Nanobody variants against the Caskin-1 SH3 domain

A cysteine, set in a β-strand between a lysine and a histidine, is the most distinctive residue of the site studied here on the SH3 domain of rat Caskin-1. The binder was a nanobody of 126 residues. Every structure was computed, and every reported effect rests on a prediction of interface quality, with nothing measured.

Target sequence: SAALQVRATKDYCNNYDLTSLNVKAGDIITVLEQHPDGRWKGCIHDNRTGNDRVGYFPSSLGEAIVK

Starting nanobody: QVQLVESGGGLVQPGGSLRLSCAASGSTGRVELSGWYRQAPGKQRELVAHILSGGSTNYADSVKGRFTISRDNAKNTVYLQMNSLKPEDTAVYYCNELRLVVDGDGSGRFNAVTSWGQGTQVTVSS

Co-folded model of the target and the binder:
Amino acid sequence: SAALQVRATKDYCNNYDLTSLNVKAGDIITVLEQHPDGRWKGCIHDNRTGNDRVGYFPSSLGEAIVK
Amino acid sequence: QVQLVESGGGLVQPGGSLRLSCAASGSTGRVELSGWYRQAPGKQRELVAHILSGGSTNYADSVKGRFTISRDNAKNTVYLQMNSLKPEDTAVYYCNELRLVVDGDGSGRFNAVTSWGQGTQVTVSS
């Protein structure tokens, strides 16, 4: 099945949770895990550096990308 | 240390097929995401396909329906089956793996490590 990707609709930063993913509106997040409490694990790939950032974000943060 | 080795590239006529392999050695723990990227001369590296540990996949629009990514966990190998090849598929193909590193400082911070292969050339030409 197709992997879930979301486009963030707003900025998200939680400095009190070091496992959180810092997100800017417009970021494309590949969803790695969906937890029923709405705490989703995702990654953002940086094509310039080839590095990935991984962390938790609220499932309400973005809209699914249908393709 | 994780080492990724691509193989299966070569010269093929339009409409042909190739199967790329990416064998991982020295890896421990669970790979969160494996992927294939490609870079043509003068262009930026682009995602071709990736596969998550649970088996879900994504493809670039330009290859959807023609390419299939798969993973053999017993062999620590990810594959890219490329069918109906076109000249625009000509590029160096790289595999990568995203792993989470256990954080020894006790902070709970995720440290992601991405490993890259050295690449394999695919040339589609009549």

Numbering is sequential along each chain, without an antibody scheme. Each variant was made from, and compared with, the best design so far, called the parent. The first parent was the starting nanobody, which could not be placed on the target with confidence.

1. With Y59F/L100V/V113Y, the modelled interface improved. The binder now had a defined position, with Val100 in CDR3 resting against target Val54, a natural pairing of small hydrophobic side chains. Phe59 in CDR2 only grazed target Lys67, and Tyr113 in CDR3 found no lasting partner. The replacements arrived together, so none could be credited alone. This variant became the parent.

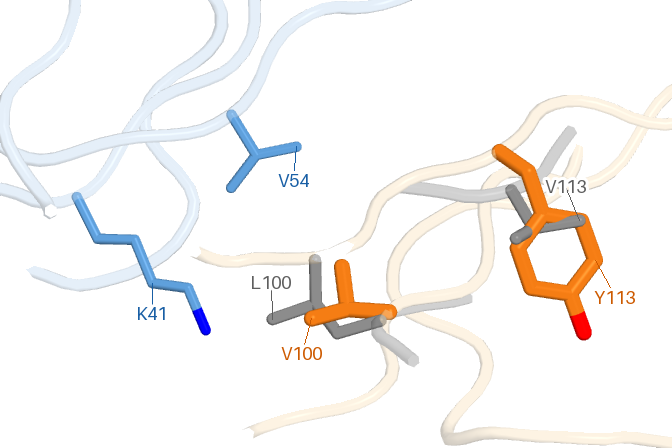
L100V and V113Y near target Lys41 and Val54, with old side chains gray, new ones orange and target residues blue. Each close-up shows one of several predicted models, with close polar atoms joined by dashes; some don't hold up in repeat predictions, and the text doesn't count them.

2. F110I, in CDR3, raised predicted affinity. The phenylalanine had lain across target Thr19, Lys41, Val54, Gly55 and Tyr56, whereas isoleucine kept only Thr19, Val54 and Tyr56. Binder Asn58 also lost touch with target Gln5. Since the contacts shrank, the gain may have come from a compact aliphatic group fitting this patch more comfortably than a ring. The replacement was carried forward.

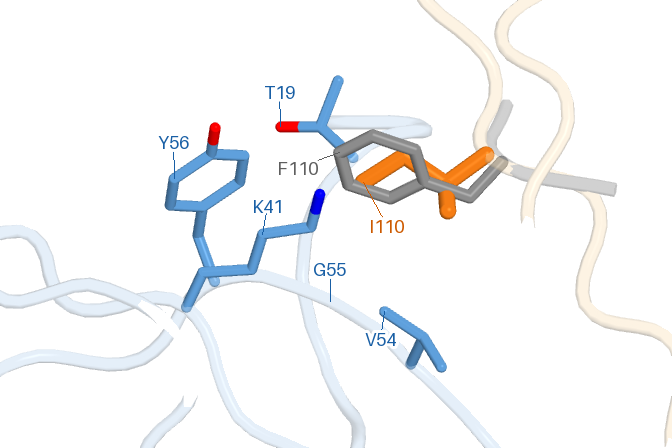
F110I with target Thr19, Lys41, Val54, Gly55 and Tyr56.

3. N58P, in CDR2, made the modelled interaction much weaker. The asparagine had sat against target Ala3, and with proline no reliable binding position emerged. Proline lacks a backbone NH and restricts the chain, so it may have distorted this stretch where it met the target's N-terminus. The parent was kept.

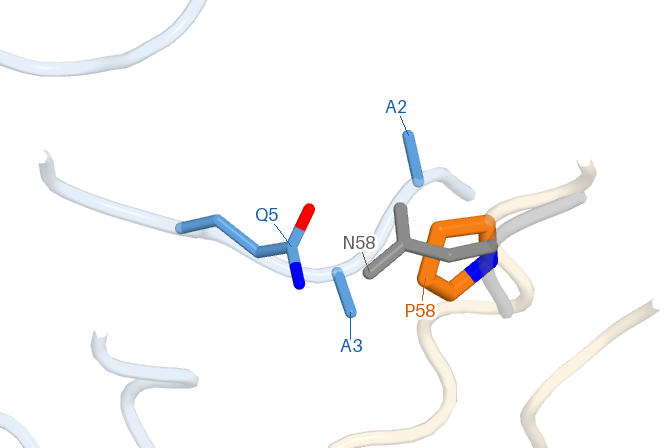
N58P, laid onto the parent's pose, with target Ala2, Ala3 and Gln5.

4. After T114L, in CDR3, the modelled interface deteriorated sharply. The threonine had touched target Asn51 and hydrogen-bonded to both the side chain and the backbone of target Asp52. The leucine variant could not be docked with confidence, probably because a hydrocarbon side chain cannot replace a hydroxyl next to a carboxylate. Thr114 stayed.

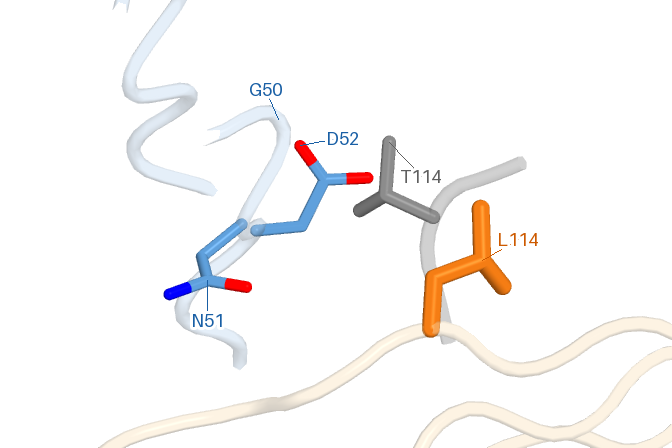
T114L with target Gly50, Asn51 and Asp52.

5. S34R, in CDR1, brought a large rise in predicted affinity. Neither serine nor arginine contacted the target consistently, although binder Asn58 regained its contact with target Gln5. That hardly explained so large an effect. The arginine may have acted indirectly, by supporting the binder's loops or through its charge. This variant became the parent.

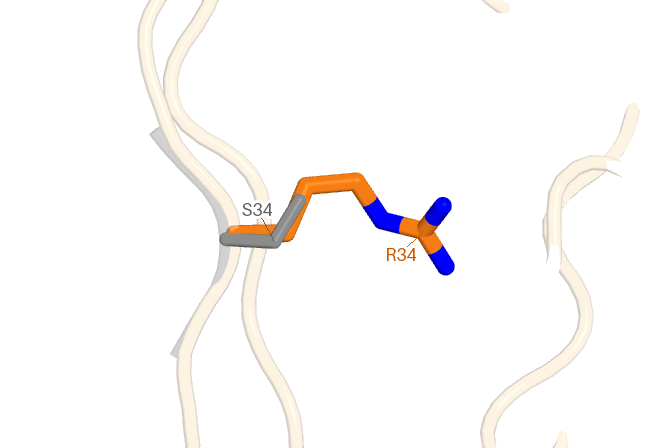
S34R, with no target residue close enough to be drawn.

6. Predicted affinity fell steeply with L52T/N58W/L98H. In the parent's CDR2, Leu52 had covered target Ala3, Thr30 and Leu32, and Asn58 had met target Ala3 and Gln5. In CDR3, Leu98 had lain against target Cys43, Asp52 and Val54. The variant had no dependable placement. Making both leucines polar plausibly cost hydrophobic contact, but the bulky tryptophan could also have been responsible. The parent was retained.

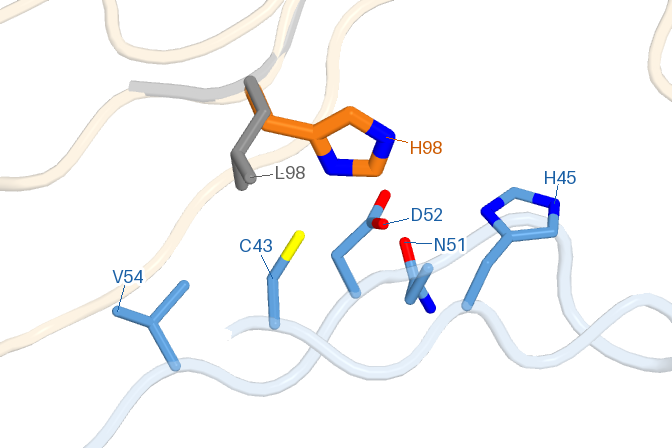
L98H, laid onto the parent's pose, with target Cys43, His45, Asn51, Asp52 and Val54.

7. H50N, in CDR2, left the modelled interaction far weaker. The histidine had only brushed target Gln5 and Thr30. Asparagine made no persistent target contact, and binder Asn58 came away from Gln5. Such light contacts poorly explained the loss, so the imidazole ring may have helped to position neighbouring binder residues. His50 was kept.

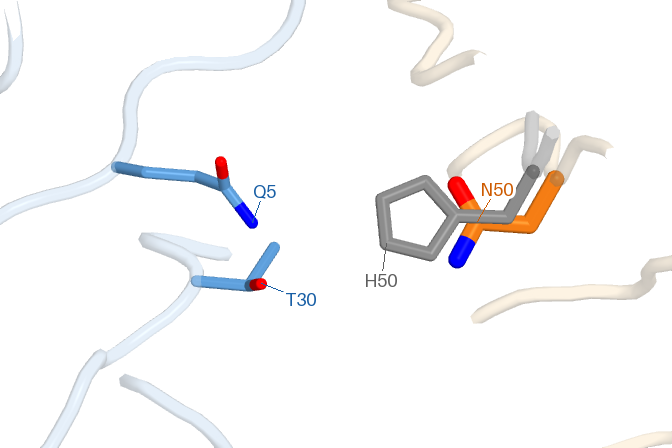
H50N with target Gln5 and Thr30.

8. With S56T/N58Q/F59Q, all in CDR2, the modelled interface deteriorated greatly. Ser56 had packed against target Ala3, while threonine merely skimmed target Ser1 and Ala3. Gln58 gained a hydrogen bond to target Gln5 but gave up Ala3, and position 59 had no regular partner before or after. Binder Leu52 also lost target Thr30. The new hydrogen bond apparently did not make up for a looser fit, and the variant was discarded.

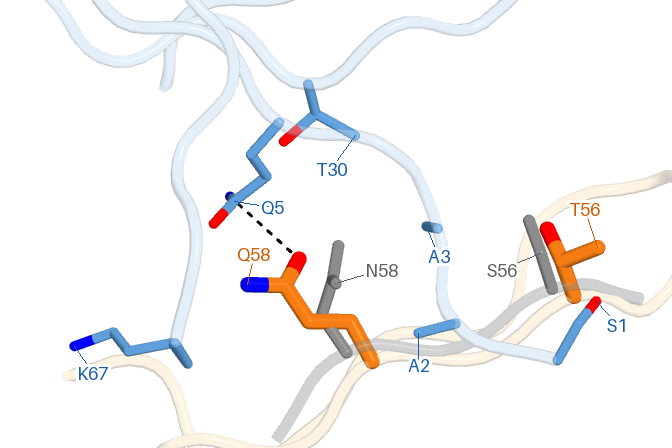
N58Q and S56T with target Ser1, Ala2, Ala3, Gln5, Thr30 and Lys67.

9. T114I, in CDR3, sharply lowered predicted affinity. In place of the threonine's hydrogen bonds to target Asp52, there was no trustworthy complex. Isoleucine shares threonine's β-branching, yet it fared poorly just as leucine had. Branching was therefore not enough, and the hydroxyl, perhaps together with small size, was the likely requirement. The parent stood.

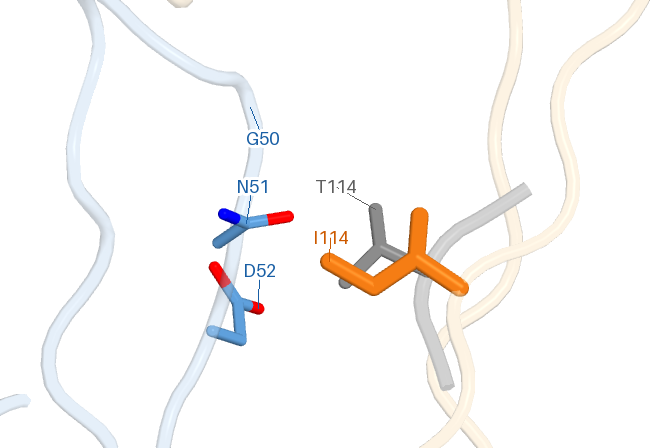
T114I with target Gly50, Asn51 and Asp52.

10. The modelled interaction became much weaker with N96W, at the base of CDR3. The asparagine had lightly touched target His45, and the tryptophan instead grazed target Asp52. Binder Leu33 gained contact with target Leu32. However, binder Tyr37 no longer packed on target His45, binder Leu52 left target Thr30, and binder Thr114 lost its hydrogen bond to the Asp52 backbone. Such scattered changes suggested that the large indole had shifted the whole binder. Asn96 was retained.

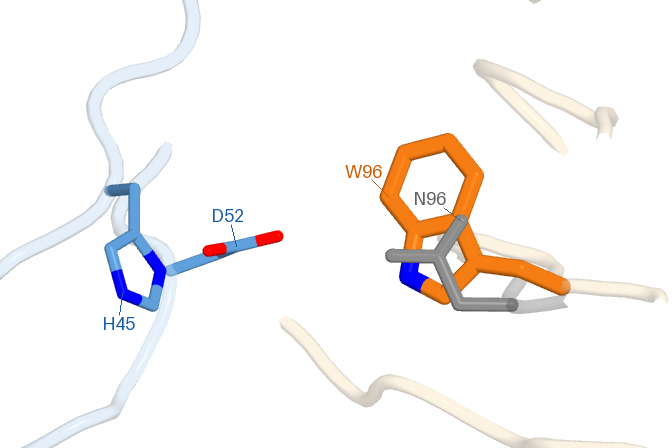
N96W with target His45 and Asp52.

11. L52I/S56I/I110M caused a large fall in predicted affinity. In CDR2, Ile52 held on to target Leu32 but lost the leucine's contacts with Ala3 and Thr30, while Ile56 added target Ala2 to Ala3. In CDR3, Met110 added target Gly55 to the isoleucine's partners. Binder Asn58 traded its contact with target Ala3 for a hydrogen bond to Gln5. The altered shape at position 52 was one possible cause, though it was not isolated. The parent was unchanged.

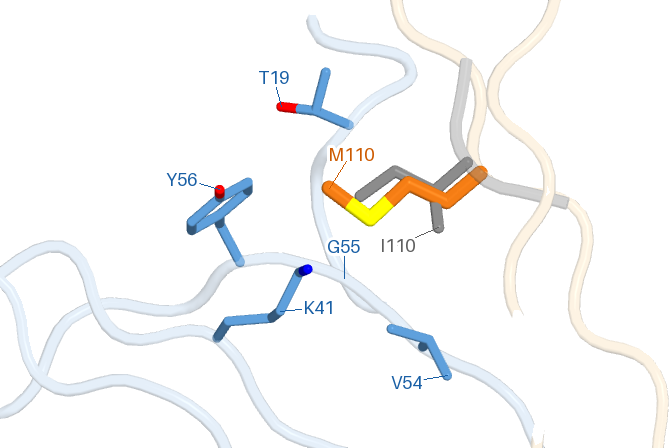
I110M with target Thr19, Lys41, Val54, Gly55 and Tyr56.

12. Under R30Y/E32W/S107D, the modelled interface deteriorated markedly. In CDR1, Glu32 had formed a salt bridge with target Lys41 and leaned on target Leu32, despite lying near target Glu33. Binder Arg30 had been close to the like-charged Lys41, and Ser107 in CDR3 had just reached target Leu18. The variant's position on the target was uncertain. Losing the salt bridge may have outweighed any relief of repulsion, although the three replacements could not be separated. None was kept.

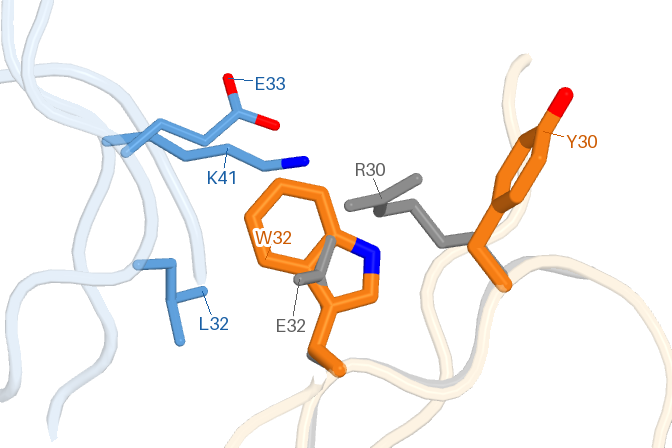
E32W and R30Y, laid onto the parent's pose, with target Leu32, Glu33 and Lys41.

13. H50D, in CDR2, made the modelled interaction far weaker. The histidine's glancing contacts with target Gln5 and Thr30 gave way to a complex with no reliable geometry. Because neutral asparagine had also done poorly, negative charge could not be the whole explanation. Both replacements removed the ring, which supported a structural role for it. The parent was kept.

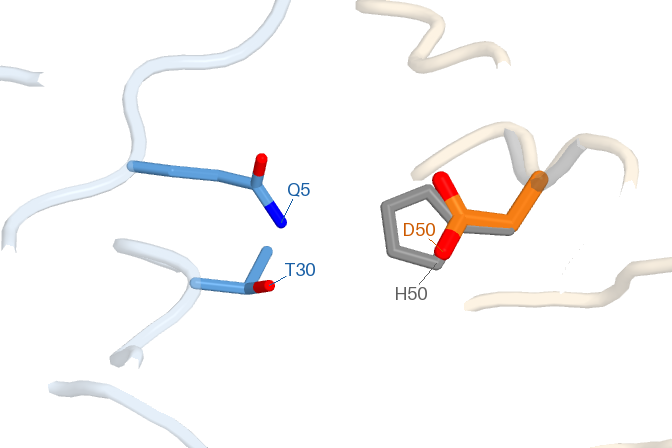
H50D, laid onto the parent's pose, with target Gln5 and Thr30.

14. With T57S, in CDR2, predicted affinity stayed about the same. Threonine and serine alike made main-chain hydrogen bonds to the backbone of target Ser1 and Ala3. These bonds do not involve the side chain, which probably explained why the methyl group was dispensable. With no clear gain, the parent kept Thr57.

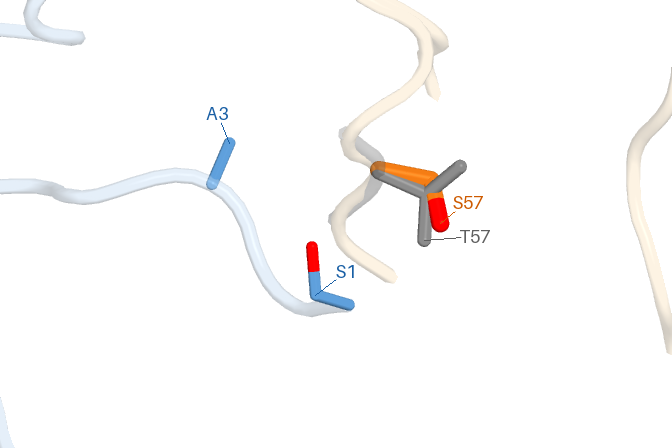
T57S with target Ser1 and Ala3.

15. R34S/N58L/V100L lowered predicted affinity greatly. In the parent, Arg34 in CDR1 had no steady target partner, Asn58 in CDR2 met target Ala3 and Gln5, and Val100 in CDR3 met target Val54. The variant could not be confidently positioned. It restored two starting residues, and undoing S34R might alone have cost much, so little could be concluded about either leucine. It was set aside.

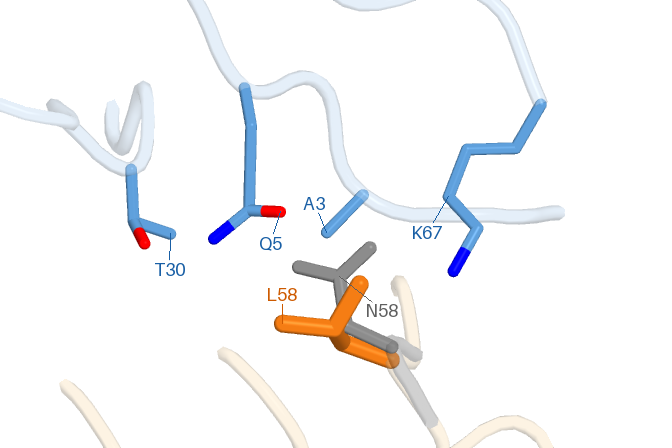
N58L with target Ala3, Gln5, Thr30 and Lys67.

16. With N58Y, in CDR2, the modelled interface deteriorated. Tyrosine kept the asparagine's contact with target Gln5 and reached target Lys67, but lost Ala3. Binder Ser56 gained a hydrogen bond to target Ser1, while binder Leu52 parted from target Thr30. The larger side chain seemed to have nudged CDR2 out of its seat. Asn58 remained.

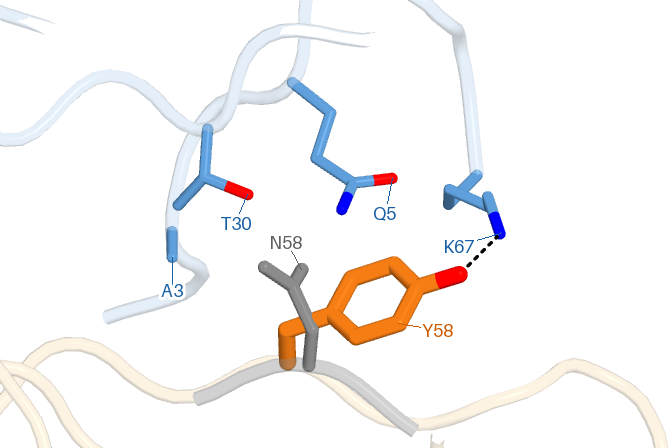
N58Y with target Ala3, Gln5, Thr30 and Lys67.

17. S107V/I110P/A112V, all in CDR3, left the modelled interaction much weaker. In the parent, Ser107 had skirted target Leu18, Ile110 had covered target Thr19, Val54 and Tyr56, and Ala112 had sat against Val54. No convincing placement remained. Proline may have bent the loop, or valine at position 112 may have crowded target Val54, but neither was tested alone. The parent was retained.

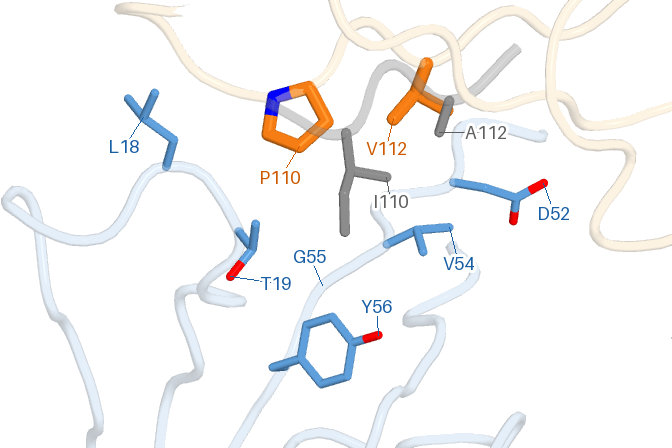
I110P and A112V with target Leu18, Thr19, Asp52, Val54, Gly55 and Tyr56.

The best design overall was variant 5, which carried S34R/Y59F/L100V/F110I/V113Y. Its modelled interface was confidently placed and greatly improved over the start.

Final nanobody: QVQLVESGGGLVQPGGSLRLSCAASGSTGRVELRGWYRQAPGKQRELVAHILSGGSTNFADSVKGRFTISRDNAKNTVYLQMNSLKPEDTAVYYCNELRVVVDGDGSGRINAYTSWGQGTQVTVSS

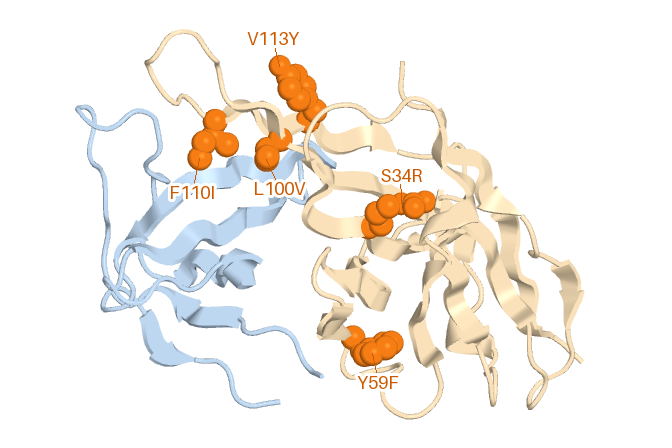
The whole final complex, with the target pale blue, the binder pale orange and the side chains that differ from the start as orange spheres.

The predictions favored a binder that surrounded target Val54 with aliphatic CDR3 side chains: Leu98, which also covered target Cys43, along with Val100, Ile110 and Ala112. Only position 110 among these was tested alone, and there isoleucine was preferred to phenylalanine. Next to this patch, target Asp52 appeared to need the small hydrogen-bonding side chain of binder Thr114. Framework residues extended the interface, with Tyr37 hydrogen-bonding to target His45 and Trp116 to the backbone of target Gly50. Binder Glu32 supplied a counter-charge for target Lys41.

Toward the target's N-terminus, the predictions favored a closely fitted CDR2, with Leu52 across target Ala3, Thr30 and Leu32, and a small serine and asparagine at positions 56 and 58. Position 57 bonded through its backbone and accepted threonine or serine. Binder Arg34 and His50 were favored despite little or no direct contact. The predictions argued against leucine or isoleucine at binder position 114, tryptophan at 96, proline or tyrosine at 58, and asparagine or aspartate at 50. They also warned against buying a new contact by unseating existing ones, since every variant that parted binder Leu52 from target Thr30 had lower predicted affinity.